Antibody Fv Design Against Stenotrophomonas TonB

An arginine stood out at this site on the energy transducer TonB from Stenotrophomonas: a positive charge on a strand, with acidic and hydrophobic residues nearby. The binder was an antibody Fv, mutated one position at a time. All structures and binding effects came from computation, and none was measured.

Target sequence: MSAAERRVYLLQEQAHAIALATEGQSPDARLAETYASVDAASQHLYPVQLDDRRRPERGDGTAIIFVRVDEHGNHDGAELVRGSGSAALDEAAVQATTRWRYTAASRDGVPVPGIVRIMVSLDEL

Starting Fv: VH: QVQLQESGPGLVKPSQTLSLTCTVSAYSISAVRQLNWIRQHPGKGLEWIGYIHHNGNTNYNPSLKSRVTISRDTSKNQFSLKLSSVTAADTAVYYCARLSVFNFFASWGQGTTLTVSS VL: DIQMTQSPSSLSASVGDRVTITCRASQNISSSLAWYQQKPGKVPKPLIYSASTLVSGVPSRFSGSGSGTDFTLTISSLQPEDVATYFCHQSYSSPYTFGAGTKLELK

A model of the two together, with the target as the first chain:
Amino acid sequence: MSAAERRVYLLQEQAHAIALATEGQSPDARLAETYASVDAASQHLYPVQLDDRRRPERGDGTAIIFVRVDEHGNHDGAELVRGSGSAALDEAAVQATTRWRYTAASRDGVPVPGIVRIMVSLDEL
Amino acid sequence: QVQLQESGPGLVKPSQTLSLTCTVSAYSISAVRQLNWIRQHPGKGLEWIGYIHHNGNTNYNPSLKSRVTISRDTSKNQFSLKLSSVTAADTAVYYCARLSVFNFFASWGQGTTLTVSS
Amino acid sequence: DIQMTQSPSSLSASVGDRVTITCRASQNISSSLAWYQQKPGKVPKPLIYSASTLVSGVPSRFSGSGSGTDFTLTISSLQPEDVATYFCHQSYSSPYTFGAGTKLELK
């Protein structure tokens, strides 16, 4: 799978995750109008910190994490959906997501649960 | 890949407290959405016991709530079940399981058999 | 509490058959339903989540459908390794509840 194909796949998975997180309403319920998001200022305040930045022998150095955001904007758990090849980066990235601030998804102006896709790369630390 | 492993006694006497521990590997339990206990009775299928959320909040099956405590030790990456005043009806295989951000039990431990016998 | 009613409780089928197992919730659970396979002496293995989404690594002959109260697990062409008990599970509200299971056997 090429890098471009992988990006398209991940965007489709994010849209699917948003739809799943909003299921719990009648068949007439509308899809989310806005996606859940992470506050960039909070990411700057609490950056991913990693002492050992050596490139892994396997993997591309990028971790992909799904963070569930509840209807109140709270972090409701994270999952590493693709490892970077560095266990240290993966753990640091997952931990950092618990310190960030989030905005809930919305549907018809009503906050609903959603998923935020987080990418963390060694090259960007 | 989150991996879970139950440990505890195989045999407990009536009226005692069952204490089980689940050791989690691959991730810190402080980031895993919900860590659950589920049991499987012979002939009755699966029964959800309760969970501990990564924020520390717990939720218990009302049928067991008066006898159940779920707790965690983040320094050991473990979470535990205590079930008090056991009877023969508590004989089952006990599983720990992780509820994913997609609302299904994505990872299960091997299960540990508890027999309550005099 | 939301009750999950599975049917049939058991069934026998031949290799290559299309197999259908149903699960009914006592109230609307939207699509918050998962399917698990459990072989004798083994732990439950997730197959389907959110009613219809296949878990990674599960063979494509497995599919799920439904929303609201009525859900179906389908095996399009039964294989010998599919002999197991199948459970549905709702995660819409606490307490989480499971169906009683459907035991699938070969003829």

The prefixes H: and L: mark the heavy and light chains, numbered sequentially along each rather than by an antibody scheme. Residues without a prefix belong to the target.

The starting design, which served as the first lead, bound mainly through its heavy chain in the model. H:Ala31 formed a backbone hydrogen bond with Ala78, while H:Arg33 made a salt bridge with Asp76 and lay close to the like charge of Arg68. In CDR-H3, H:Arg98 paired with Glu79, and H:Val101 and H:Phe102 supplied nonpolar contacts.

The first variant, H:N103D in CDR-H3, scored above the starting design. The asparagine had only grazed Arg68, whereas the similarly sized aspartate formed a salt bridge with it. The pose shifted and H:Ser28 lost its hydrogen bond to Gln95, but the new charge pair apparently outweighed this. The variant became the current lead.

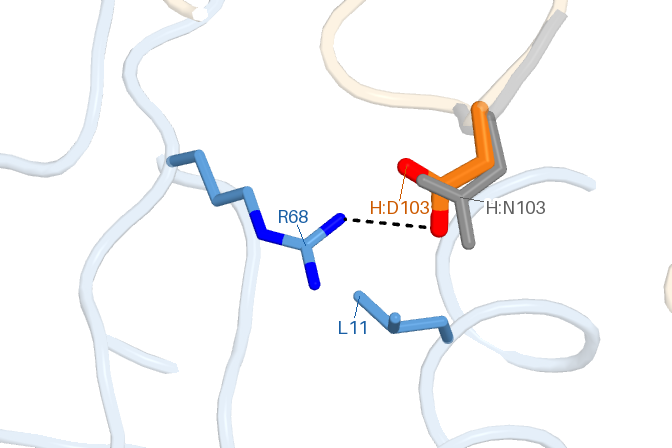
H:N103D with Leu11 and Arg68, the old binder overlaid on the new pose, showing the old side chain in gray, the new in orange and target residues in blue. Only one of the repeated predictions is pictured each time, with dashes for its possible hydrogen bonds; the text goes by what most predictions agree on, which may be fewer bonds.

L:Y92H left predicted affinity about where it was. Neither tyrosine nor histidine at this CDR-L3 position made lasting contact with the target, although the pose moved. The mutation was not kept.

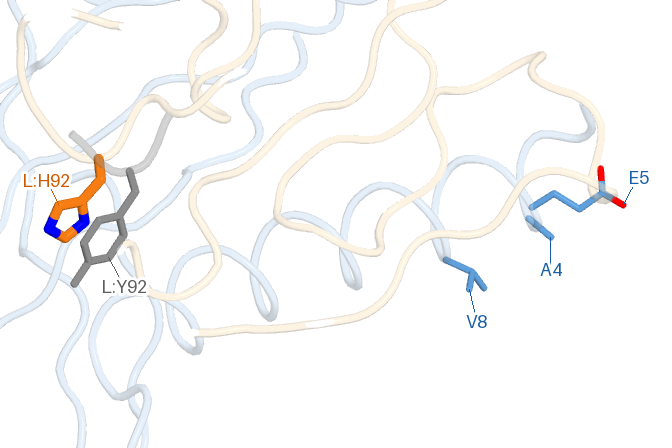
L:Y92H with Ala4, Glu5 and Val8.

With H:V101H, predicted affinity fell sharply. The valine had packed against Arg68, Ala78, Glu79 and Ile115, while its backbone hydrogen-bonded to Arg68 and Glu79. With histidine, the complex could not be modelled reliably. A larger, polar ring probably did not fit so closely surrounded a position, and the valine stayed.

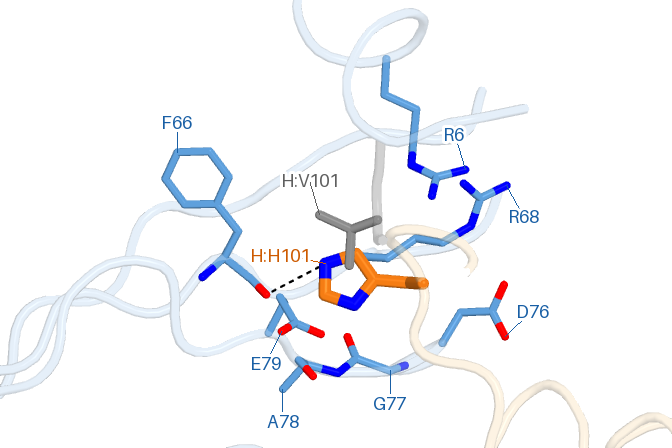
H:V101H with target residues including Phe66, Arg68, Ala78 and Glu79.

The neighboring mutation H:S100T was predicted to be harmless, though it brought no gain. Threonine packed against Glu79, which serine had only brushed. Meanwhile H:Val101 gained contact with Gly77 but lost its packing on Ile115 and its backbone hydrogen bond to Glu79. These changes may have cancelled out, and the current lead kept its serine.

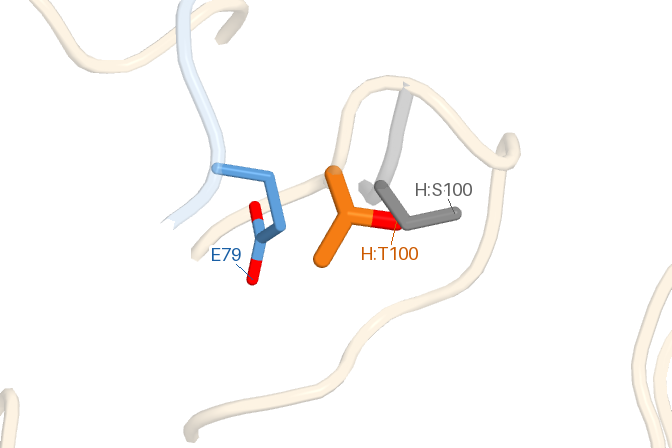
H:S100T beside Glu79.

L:S32Q, in CDR-L1, scored about level with the current lead. Glutamine offered a longer polar side chain, but like serine it found no consistent partner on the target. It was set aside.

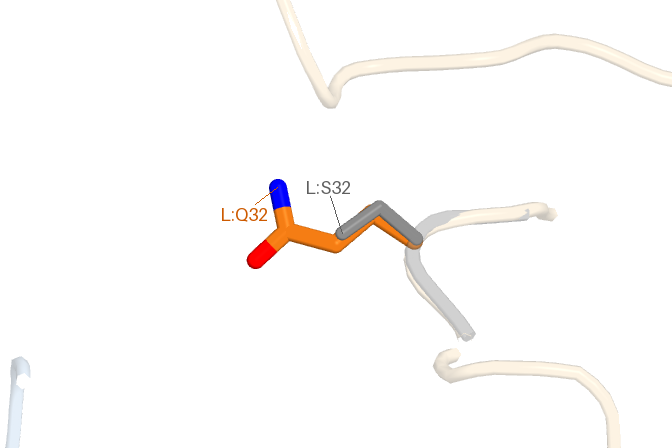
L:S32Q with the old binder overlaid on the new pose and no target residue near enough to draw.

H:D103Y was expected to hurt badly and was rejected. It removed the carboxylate that had paired with Arg68, and no dependable pose emerged. Because neutral asparagine had supported a bound pose here, the bulk of the aromatic ring probably added to the cost of losing the charge.

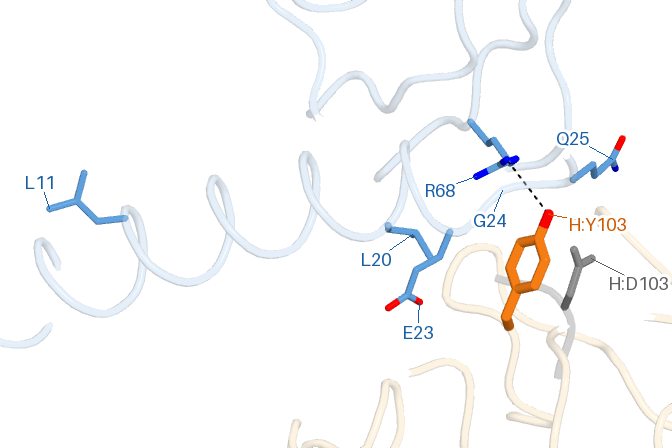
H:D103Y with target residues including Leu11, Leu20 and Arg68.

H:F102S scored far below the current lead. The phenylalanine had rested against Ala15, Phe66 and Ile115, a hydrophobic patch spanning helix and strands. Serine, small and polar, made no stable contact and presumably left that patch uncovered. Phenylalanine was retained.

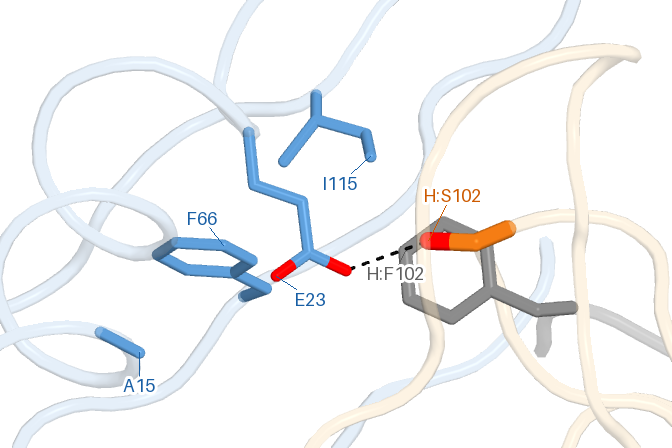
H:F102S with Ala15, Glu23, Phe66 and Ile115.

H:D103G was predicted to be harmful. Glycine could not bridge to Arg68, and in the shifted pose H:Val101 lost its backbone hydrogen bonds to Arg68 and Glu79. New packing of H:Val101 on Gly77 and of H:Phe102 on Val81 did not compensate. The aspartate, which was kept, may therefore have helped to position the loop as well as supplying charge.

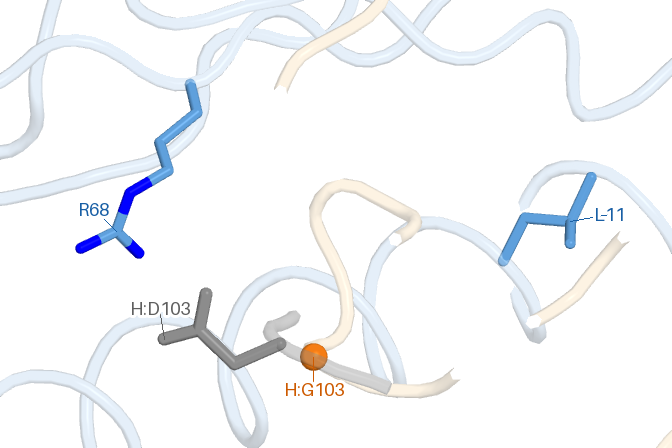
H:D103G with Leu11 and Arg68.

Predicted affinity rose with H:V32L in CDR-H1. Valine had lightly touched Ala78, and leucine reached Gly77 as well, though just as lightly, while H:His54 lost a hydrogen bond to the Gly77 backbone. These small changes did not clearly account for the gain. The variant, which also carried H:N103D, became the current lead.

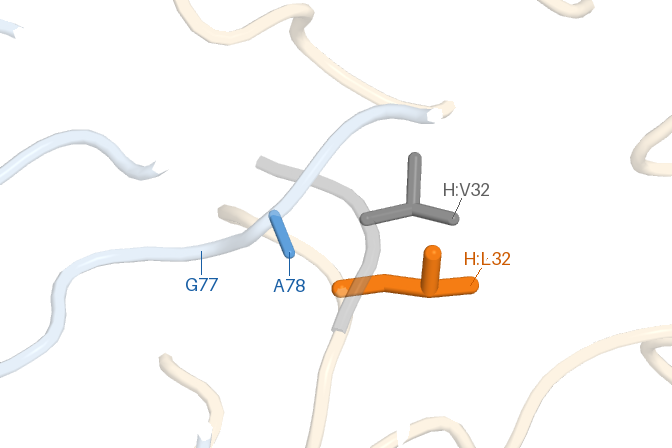
H:V32L beside Gly77 and Ala78.

H:R98L, at the base of CDR-H3, was expected to help. The arginine's salt bridge with Glu79 disappeared, leucine had no steady target partner, and H:Val101 no longer packed on Ala78. However, H:Ser100 now hydrogen-bonded to Glu79. Removing the long arginine may have freed the glutamate for the serine, or relieved an accumulation of positive charge near Arg68. This mutation joined the current lead.

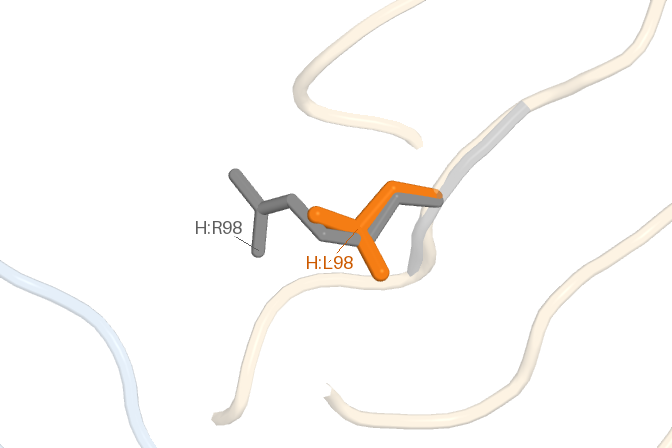
H:R98L with the old binder overlaid on the new pose and no target residue within drawing range.

On this background, H:S100V lowered predicted affinity steeply and was discarded. Valine packed against Glu79 but could not hydrogen-bond to it as serine had. The pose shifted, H:Val101 regained contact with Ala78, and H:Arg33 lost a hydrogen bond to the Asp76 backbone. Threonine, similar in shape to valine, had been tolerated, which pointed to the missing hydroxyl as the cause. That comparison was imperfect, since threonine had been tested with H:Arg98 still present.

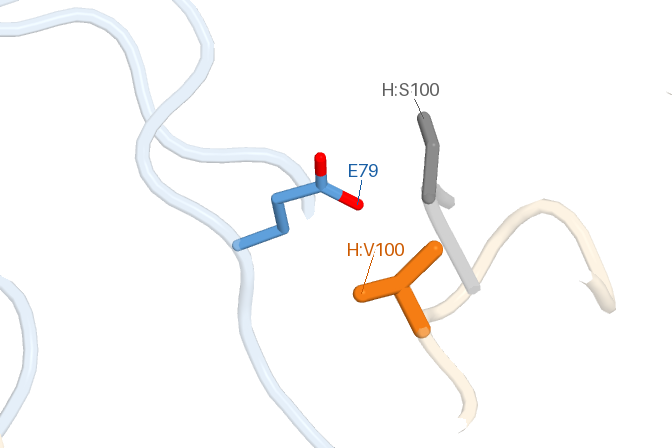
H:S100V beside Glu79.

H:S30T made no appreciable difference to predicted affinity. Serine and threonine at this CDR-H1 position both only skimmed the helix residues Gln95 and Thr98, so the added methyl group seemed to have little to act on. The current lead was unchanged.

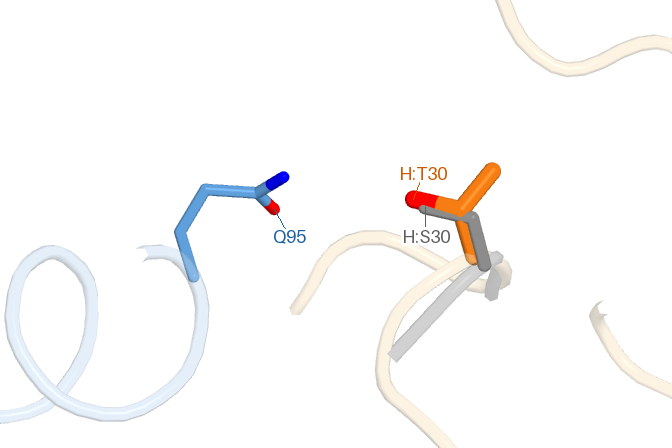
H:S30T near Gln95.

H:F102L scored about the same as the current lead and was not adopted. Leucine kept the packing on Phe66 but not on Ala15 or Ile115. Elsewhere, H:Val101 picked up Ala78 and H:Arg33 lost its hydrogen bond to the Asp76 backbone. Set beside the serine result, this suggested that the position needed a sizeable hydrophobic group, but not necessarily an aromatic one.

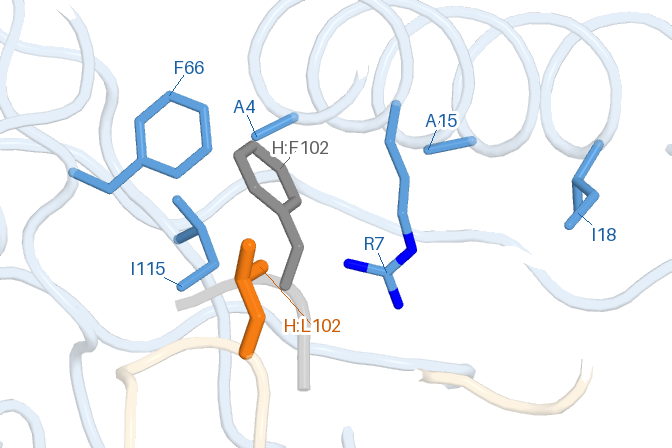
H:F102L with target residues including Ala15, Phe66 and Ile115.

H:A31L was predicted to be very harmful. Leucine preserved the backbone hydrogen bond with Ala78 and added packing on Val94 and Thr98. However, H:Tyr27 lost contact with Glu91, and H:His54 lost its hydrogen bond to the His75 backbone. The larger side chain may have wedged against the helix and displaced neighboring parts of the binder, so alanine remained.

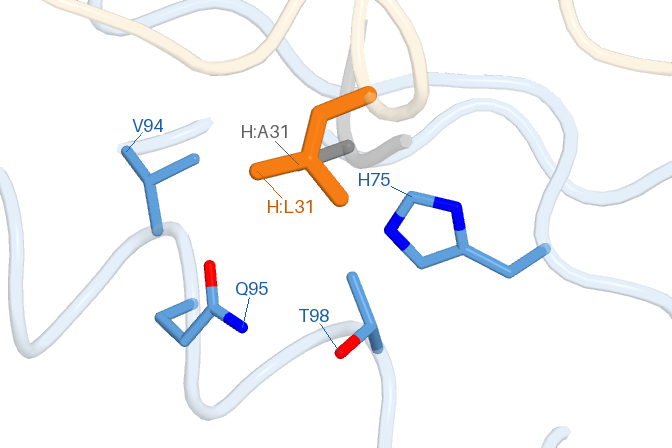
H:A31L with His75, Val94, Gln95 and Thr98.

H:L32I scored below the current lead and was not kept. Isoleucine gave up leucine's light contacts with Gly77 and Ala78, and the adjacent H:Arg33 lost its hydrogen bond to the Asp76 backbone. That bond had also vanished in H:F102L without penalty, so it was unlikely to be the whole explanation. Both valine and isoleucine branch at the beta carbon and both fared worse than leucine, suggesting that branching near the backbone suited this position poorly.

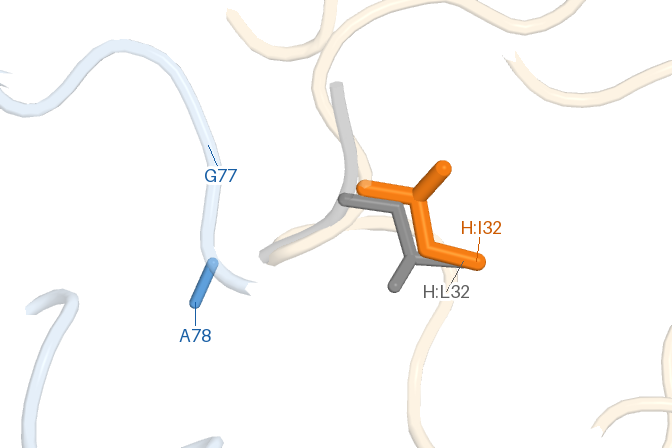
H:L32I beside Gly77 and Ala78.

The best design overall was H:V32L+H:R98L+H:N103D. It scored far above the starting Fv, and its interface was predicted with confidence.

Final Fv: VH: QVQLQESGPGLVKPSQTLSLTCTVSAYSISALRQLNWIRQHPGKGLEWIGYIHHNGNTNYNPSLKSRVTISRDTSKNQFSLKLSSVTAADTAVYYCALLSVFDFFASWGQGTTLTVSS VL: DIQMTQSPSSLSASVGDRVTITCRASQNISSSLAWYQQKPGKVPKPLIYSASTLVSGVPSRFSGSGSGTDFTLTISSLQPEDVATYFCHQSYSSPYTFGAGTKLELK

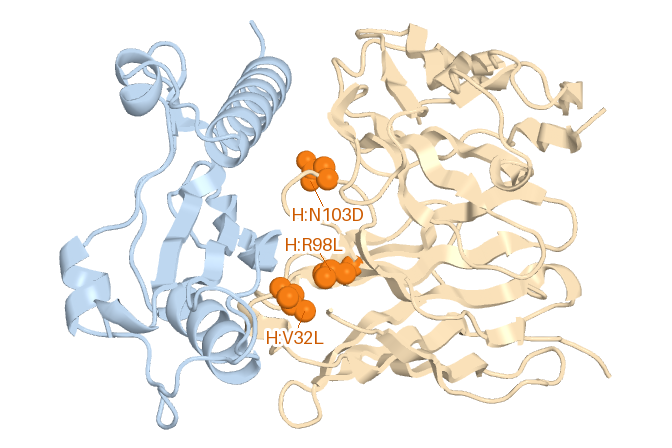
The whole final complex, with the target in pale blue, the binder in pale orange and side chains that differ from the start as orange spheres.

Taken together, the predictions favored a binder that gripped Arg68 and the strand from Asp76 to Leu80, mainly through CDR-H3. They called for aspartate at H:103 to pair with Arg68, a hydroxyl at H:100 for Glu79, a compact valine at H:101, and phenylalanine or leucine at H:102 against Phe66. Leucine was preferred at H:32 and H:98, although neither made substantial target contact, and H:31 was better left small. H:Arg33 and H:His53 at Asp76, H:His54 at His75, H:Tyr27 at Leu80 and the adjoining helix, and L:Ser31 at Gln12 completed the modelled interface, but were not tested by mutation. The changes to avoid were added bulk at H:31 or H:101, loss of the charge at H:103 or the hydroxyl at H:100, a small polar residue at H:102, and beta branching at H:32.